Researcher: This site on hemerythrin from Chitinophagaceae mixes exposed leucines and aromatic rings with histidines and charged side chains. A binder has to cover the greasy parts without leaving polar groups buried and unpaired.

The target sequence is: MKRSPALVPLSKDHHHGLLQCWKIRYGLSHHIPLERISAYVLFSFDNELEDHFQLEEHFVFTLLPDDHPMRVRAVRQHATLRSIVERLQHARLDGNLLHGFADELDDHIRFEEREMFPYIEKISTEEALSELEKRIDAGWRQPVAQWEDEFWLNKGGL

Our starting minibinder is: RKLTKLEKEYVLVYLTEGDPDFDYIFGFTEDDFKQALEFAKENFDVKYDKDKGTYELSPKEKQ

Predicted complex (target, then binder):
Amino acid sequence: MKRSPALVPLSKDHHHGLLQCWKIRYGLSHHIPLERISAYVLFSFDNELEDHFQLEEHFVFTLLPDDHPMRVRAVRQHATLRSIVERLQHARLDGNLLHGFADELDDHIRFEEREMFPYIEKISTEEALSELEKRIDAGWRQPVAQWEDEFWLNKGGL
Amino acid sequence: RKLTKLEKEYVLVYLTEGDPDFDYIFGFTEDDFKQALEFAKENFDVKYDKDKGTYELSPKEKQ
Repeated sequence: MKRSPALVPLSKDHHHGLLQCWKIRYGLSHHIPLERISAYVLFSFDNELEDHFQLEEHFVFTLLPDDHPMRVRAVRQHATLRSIVERLQHARLDGNLLHGFADELDDHIRFEEREMFPYIEKISTEEALSELEKRIDAGWRQPVAQWEDEFWLNKGGL
Repeated sequence: RKLTKLEKEYVLVYLTEGDPDFDYIFGFTEDDFKQALEFAKENFDVKYDKDKGTYELSPKEKQ
């Protein structure tokens, strides 16, 4: 399926998000200290995912009625992910919390890519998609902050 | 062309999960996979898992 130009920037974010899920799971399965993985999740959320969620909530989800099942699900998943981030900041770290983040993020991204975005593309006029493209392009910014602790590459680290 | 570091990392997901959902963005040629597999072998022990039909990436043995 071809992605509408309006949604391409968000789909690029989604591919990066799935890679982030992979890195979290890799770290957990190879016993990287939880503090390093948690720091990565918090960094990724603050510098990429929250902004991505904001664009979706302001410009994409609003193309569906408030009570549409897909919108309700997407909003709930964003809230769940934000709740996990809050717990990572204030609670004792545990691997289940980090697994839960990766699983919820993975499920959420695949839901948007496989179900919600195709539905929006199907029901939207060319004019609506063109207007959406302008709004996404105006608000979308490539993250400039760089993550330094590449724990998945095993570079002589700690 | 040369792949970016990020594009090489995307191959890690493909090698281990075999996920076709990434095909929207990847128009990888044979040369692109060659570059990415070299990156994987530089950073991981790479084994093919016959039962899954995918690769397993693990930390390189300690020196």

Modeller: All the structures and binding effects we discuss are computed, and none is measured. The binder's first helix lies against the target's Leu19 and Trp22, the following loop reaches target His15 and Arg110, and later segments meet target Tyr26 and Leu153. Each step is compared with the parent, the best design so far.

Researcher: What does E9A do, in the binder's first helix?

Modeller: It gives a far poorer predicted binder. Glu9 rests against the target's Leu19, forms a salt bridge with Lys23 and hydrogen-bonds to Trp152, despite the like charge of Glu150 nearby. Alanine offers neither polar interaction, which probably matters, though the variant has no reliable pose to inspect.

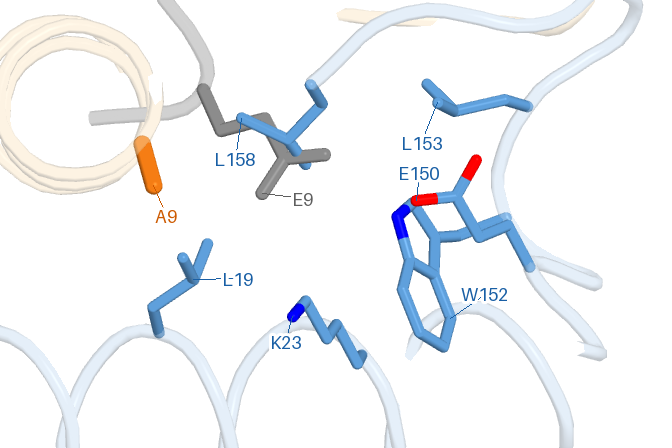
E9A near target Leu19, Lys23 and Trp152, with the old side chain gray, the new one orange and target residues blue. Only one of the repeated predictions is pictured each time, with dashes for its possible hydrogen bonds; the text counts only contacts that most of the models share.

Researcher: And K5R+D21F+F22I?

Modeller: Computed binding goes down. Arg5 keeps the helix's salt bridge to target Glu150. In the loop, Phe21 trades salt bridges with target Arg110 and Arg114 for contact with Leu18, Ile109 and Glu113, while Ile22 loses the phenylalanine's hold on His15 and Leu18. Either loop substitution could be responsible.

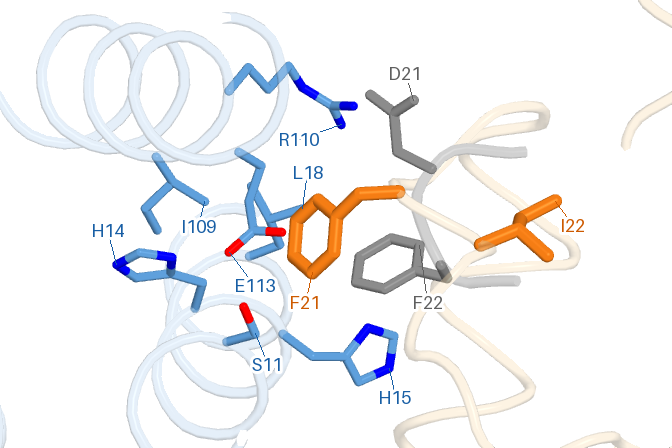
D21F and F22I beside target His15, Leu18, Ile109 and Glu113.

Researcher: What about L6N, in the first helix?

Modeller: The modelled interaction gets weaker. Leu6 only grazes the target's His16 and Leu19, and asparagine makes no lasting contact. Binder Val13 also loses target Trp22, so asparagine, a poor helix former, may disturb how the helix sits.

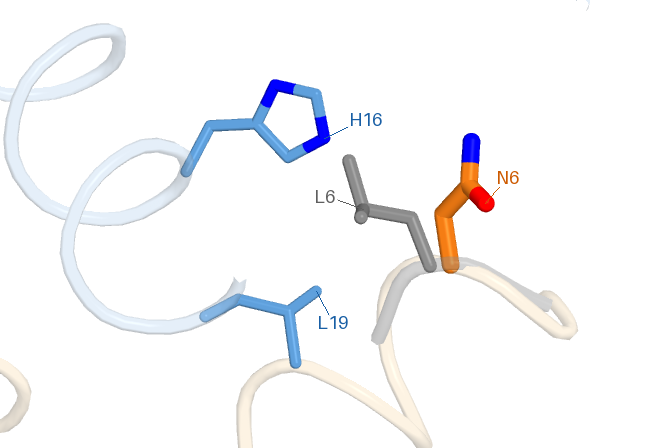
L6N with target His16 and Leu19.

Researcher: How does D21Y+F44Y+S58T fare?

Modeller: It is a poorer predicted binder. Tyr21 touches target Glu113 but gives up the arginine salt bridges. Tyr44, in a later loop, gains a hydrogen bond to the target's Trp152 backbone and loses Trp22. Thr58, like the serine, hardly reaches the target. Their separate effects are unresolved.

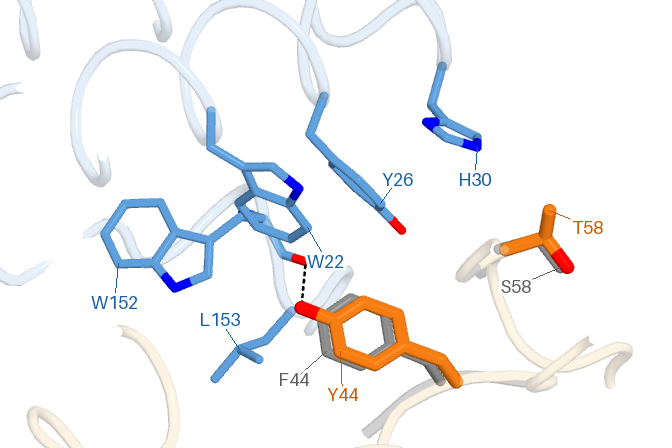
F44Y and S58T near target Trp22, Tyr26, His30 and Trp152.

Researcher: What follows from L6G+F22D+I25L?

Modeller: Computed binding falls. None of the new residues holds a steady contact, whereas Phe22 lies against target His15 and Leu18, and Ile25 against Lys12 and His15. Lost nonpolar cover is a plausible cause, and glycine may also loosen the helix.

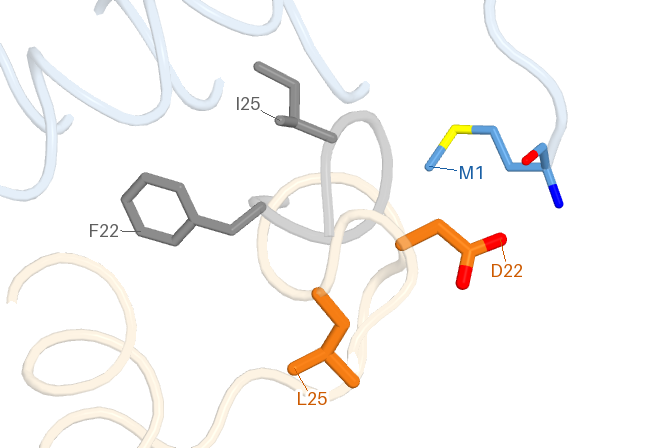
I25L and F22D with target Met1, the old binder laid onto the new pose.

Researcher: And L12E+D19Y+N43V?

Modeller: The modelled interaction becomes much weaker, with no dependable pose. In the parent, Leu12 brushes the target's Trp22, Asp19 pairs with Arg110, and Asn43 in the second helix meets Leu153. With such scattered sites changing together, I cannot assign the loss.

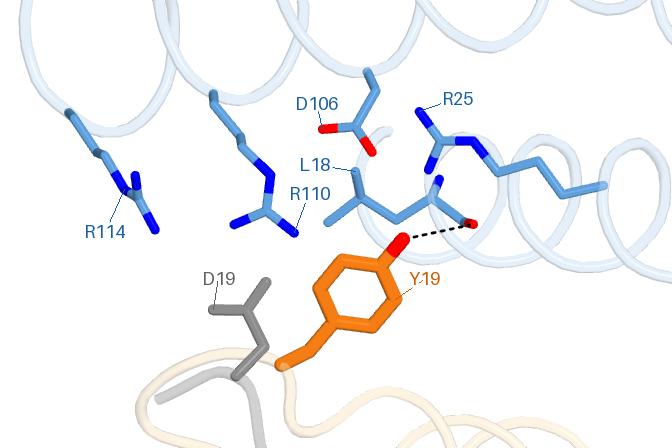
D19Y near target Asp106, Arg110 and Arg114.

Researcher: What happens with Y24E alone?

Modeller: Computed binding drops. The loop's Tyr24 lies against target Met1, which glutamate scarcely reaches. A broad ring probably suits that nonpolar neighbour better than a carboxylate does.

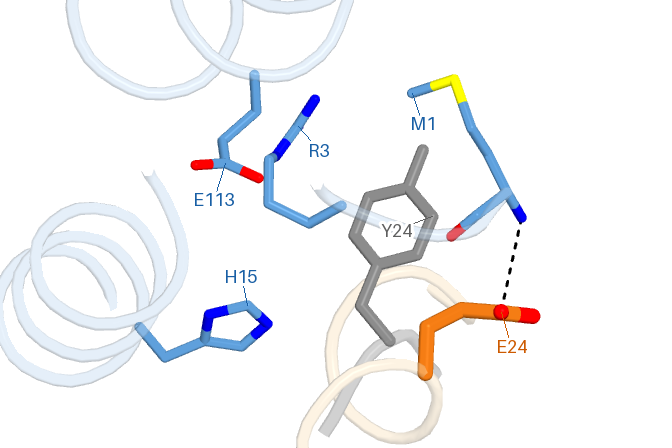
Y24E with target Met1, Arg3 and His15.

Researcher: How about Y24V+I25L+F44I?

Modeller: That is a much poorer predicted binder, and its placement is uncertain. Besides altering the loop, it removes the Phe44 ring from among the target's Trp22, Tyr26, Trp152 and Leu153. Branched aliphatic side chains may fill the space of rings badly, but no substitution is isolated here.

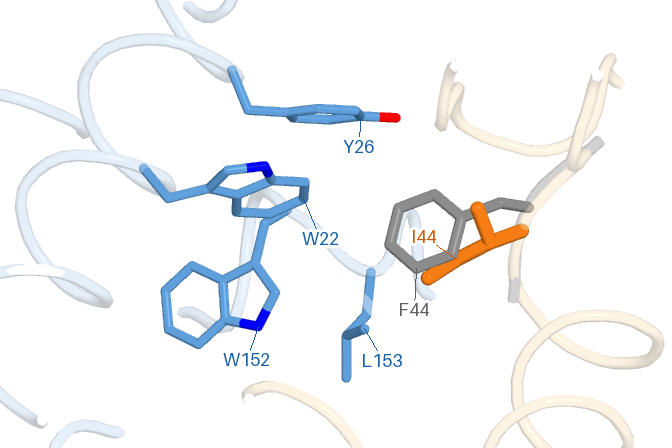
F44I among target Trp22, Tyr26, Trp152 and Leu153, the variant laid onto the earlier design's pose.

Researcher: What of Y10Q+D21E+F22L?

Modeller: Computed binding is about unchanged, so the parent stays. Gln10 meets target His15 in place of the tyrosine's His16 and Leu19. Glu21 keeps the Arg114 salt bridge but loses Arg110, and Leu22 lies against His15 and Glu113. Gains and losses may cancel.

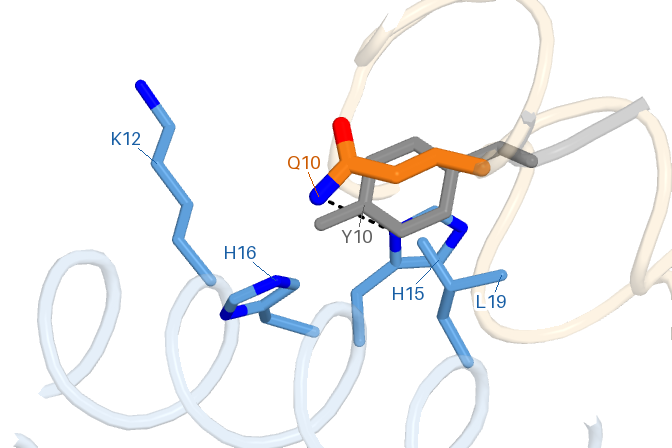
Y10Q beside target His15, His16 and Leu19.

Researcher: What does E17Q do, at the end of the first helix?

Modeller: It weakens the modelled interaction. Glu17 lies against the target's Trp22 and forms a salt bridge with Arg110; glutamine keeps just a hydrogen bond to that arginine. Since their sizes are similar, the charge seems useful.

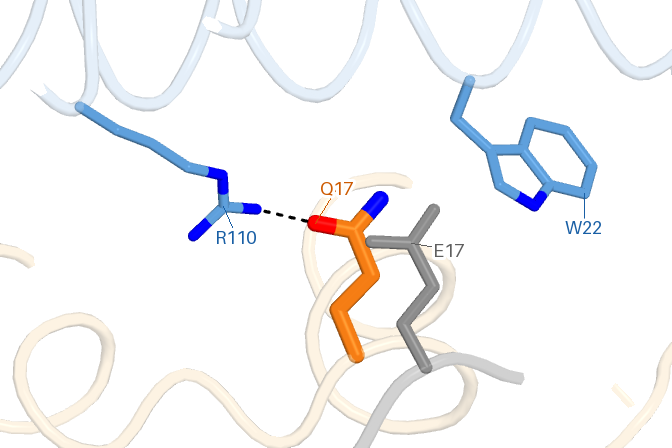
E17Q with target Trp22 and Arg110.

Researcher: And F22D+I25T+P59T?

Modeller: Computed binding goes down sharply. Asp22 and Thr25 only skim target His15, and Thr59 leaves the proline's partners, target Tyr26 and His30, for Asn154. Binder Asp19 loses its salt bridge too. Polar replacements appear to strip packing from separate patches at once.

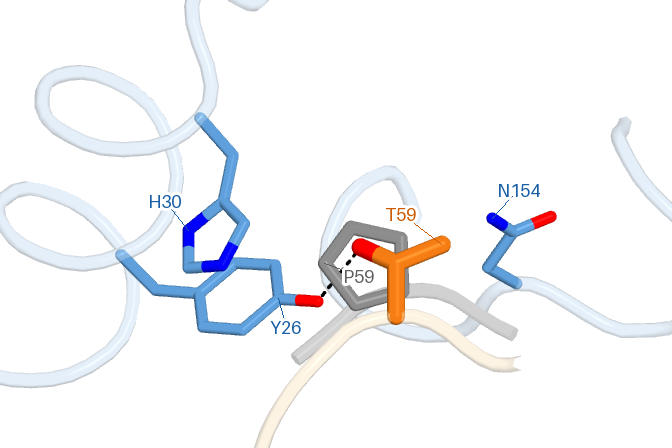
P59T near target Tyr26, His30 and Asn154.

Researcher: How does K5R+E9L+P59Q compare?

Modeller: It is a far poorer predicted binder. Arg5 still pairs with target Glu150, while Gln59 shifts to Asn154. Leu9 retains contact with target Leu19 but cannot bond to Lys23 or Trp152. Taken with E9A, this suggests that position needs its polar tip, although the lost proline may contribute.

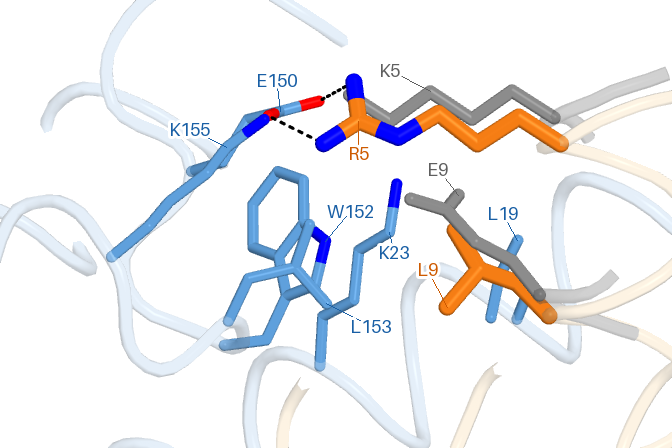
E9L and K5R with target Leu19, Lys23, Glu150 and Trp152.

Researcher: What about L12I?

Modeller: The modelled interaction stays much the same, and the parent is kept. Either isomer just brushes target Trp22. Binder Val13 and Thr16 lose that ring while Tyr10 and Val13 gain target His15, apparently an even exchange.

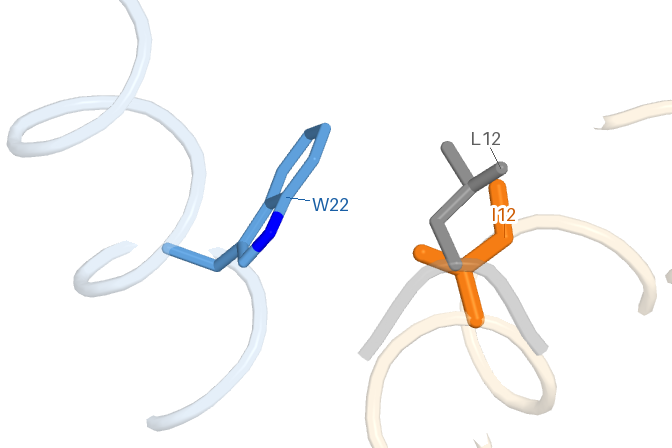
L12I beside target Trp22.

Researcher: And D19E, in the loop?

Modeller: Computed binding goes up, making this the new parent. Aspartate's salt bridge to target Arg110 disappears, and glutamate finds no steady partner, so the direct contacts do not explain the gain. Binder Phe22 now reaches target Glu113, and Tyr24 reaches Arg3, hinting that the loop settles differently.

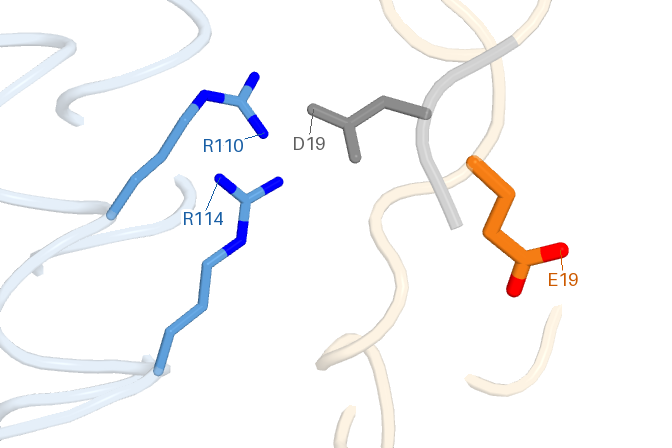
D19E near target Arg110 and Arg114.

Researcher: On that parent, what does F26L+A36G+F44Y do?

Modeller: It yields a better predicted binder, and all three substitutions carry forward. Leu26 preserves the loop's contact with target His15, and position 36 still has no steady partner. Tyr44 leaves target Trp22, keeps Tyr26, Trp152 and Leu153, and hydrogen-bonds to the Trp152 backbone. Binder Glu9 and Tyr10 gain packing too. The hydroxyl may help, but F44Y also appears in an earlier combination that does worse, and is never tested alone.

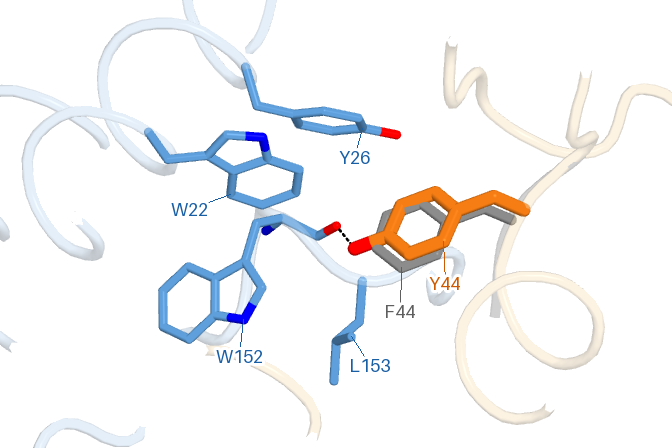
F44Y among target Trp22, Tyr26, Trp152 and Leu153.

Researcher: What comes of D21G+F22L+I25V?

Modeller: The modelled interaction gets stronger, and this becomes the parent. Gly21 surrenders the salt bridge to target Arg114, and Val25 leaves Ser11 and Lys12, only grazing His15. Leu22 keeps target Leu18 and Glu113, exchanging Arg110 for His15. Meanwhile the binder's Pro20 backbone hydrogen-bonds to Arg110 and Arg114, and binder Asp23 pairs with Arg3. Glycine's flexibility may permit this arrangement, though the credit belongs to the set.

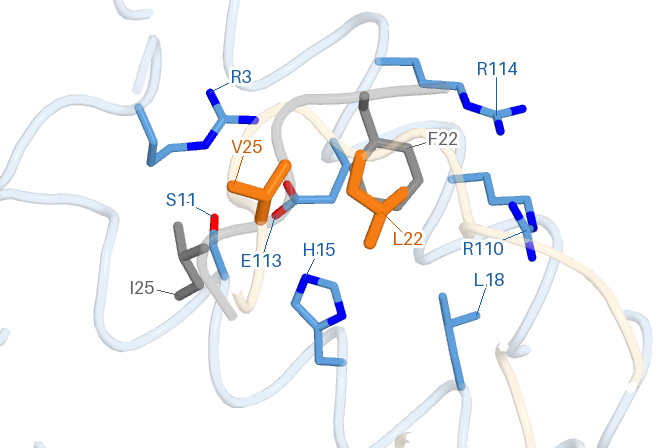
F22L and I25V with target His15, Leu18 and Glu113.

Researcher: How about L6V+L12Q+Y14A, all in the first helix?

Modeller: Computed binding falls steeply. Val6 remains marginal, Gln12 loosens the contact Leu12 now makes with target Trp22, and Ala14 loses a faint touch on His15. The binder's Asp23 salt bridge also goes. These modest changes explain little of so large a drop; the binder's own fold may suffer.

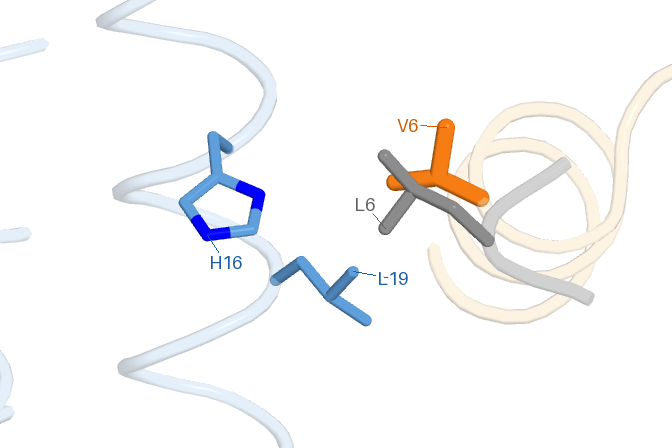
L6V with target His16 and Leu19.

Researcher: And Y10R+L12Q+L22V?

Modeller: The modelled interaction is far weaker. Arg10 keeps target His15 but loses His16 and Leu19, and the shorter Val22 no longer reaches Leu18. Gln12 barely meets target Trp22, and binder Val13, Thr16 and Glu17 all lose it. The helix seems to slip off that ring.

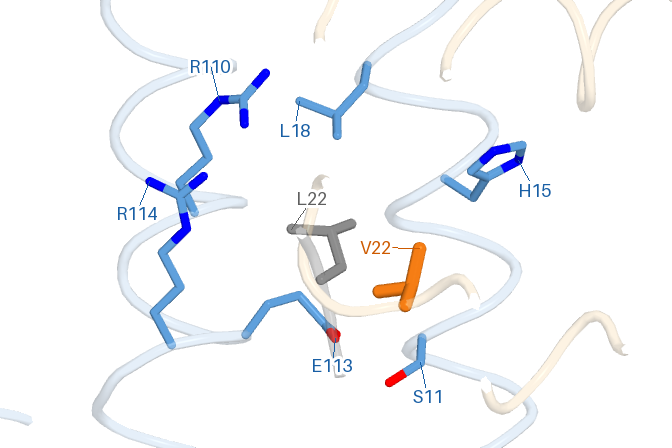
L22V near target His15, Leu18 and Glu113.

Researcher: What does E9R+Y10F+L22M give?

Modeller: A much poorer predicted binder, without a trustworthy pose. Arg9 would put positive charge where glutamate pairs with target Lys23. Phe10 lacks the hydroxyl that probably bonds to the target's His16 backbone, and Met22 replaces the leucine against His15 and Leu18. The charge reversal is my main suspect, given E9A, but it is not isolated.

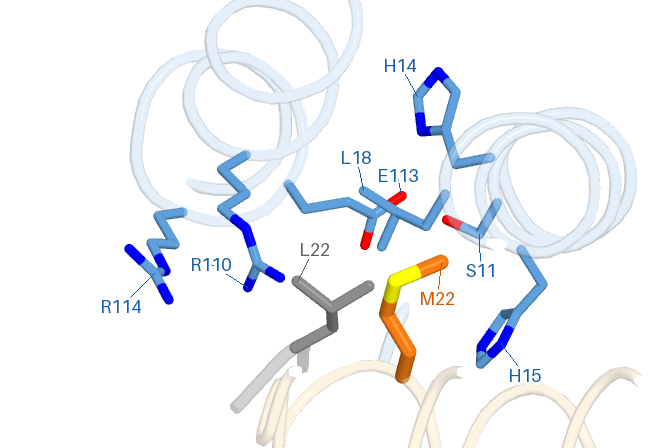
L22M near target His15, Leu18 and Glu113.

Researcher: Which design is best overall?

Modeller: The one carrying D19E+D21G+F22L+I25V+F26L+A36G+F44Y. It is a far better predicted binder than the start, with a confidently modelled interface.

Its sequence is: RKLTKLEKEYVLVYLTEGEPGLDYVLGFTEDDFKQGLEFAKENYDVKYDKDKGTYELSPKEKQ

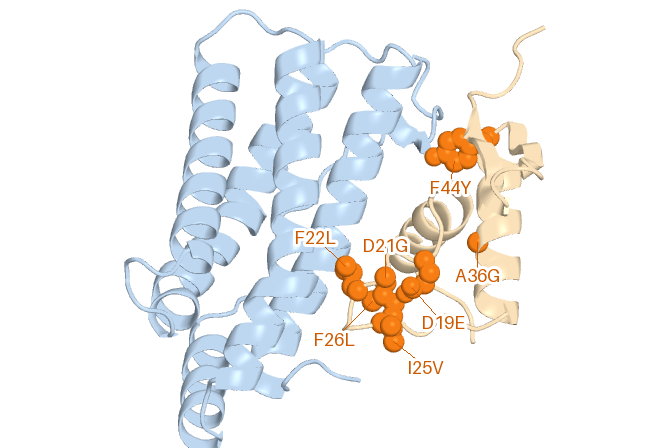
The final complex, with the target pale blue, the binder pale orange and side chains that differ from the start as orange spheres.

Researcher: So what does this target want from a binder?

Modeller: The predictions favor a first helix with glutamate at position 9, facing target Lys23 and Trp152, and at position 17, beside Trp22. Binder Leu12, Val13 and Thr16 also meet that Trp22 ring, while Tyr10 covers target His15, His16 and Leu19. Leucine is preferred over asparagine at position 6.

In the binder's loop, they favor leucine or phenylalanine at 22 against target Leu18, and tyrosine at 24. Glu19 and a set including Gly21 fare better than the original aspartates, so a salt bridge need not be preserved for its own sake: the backbone can engage the target's arginines. Farther along, the best design has an aromatic ring at 44, against target Tyr26, Trp152 and Leu153, and proline at 59, against His30.

Avoid removing the acid at binder position 9 or 17, or putting glutamate at 24. With less certainty, because they appear only in combinations, avoid glutamine at 12, aspartate at 22, isoleucine at 44 and polar replacements for Pro59.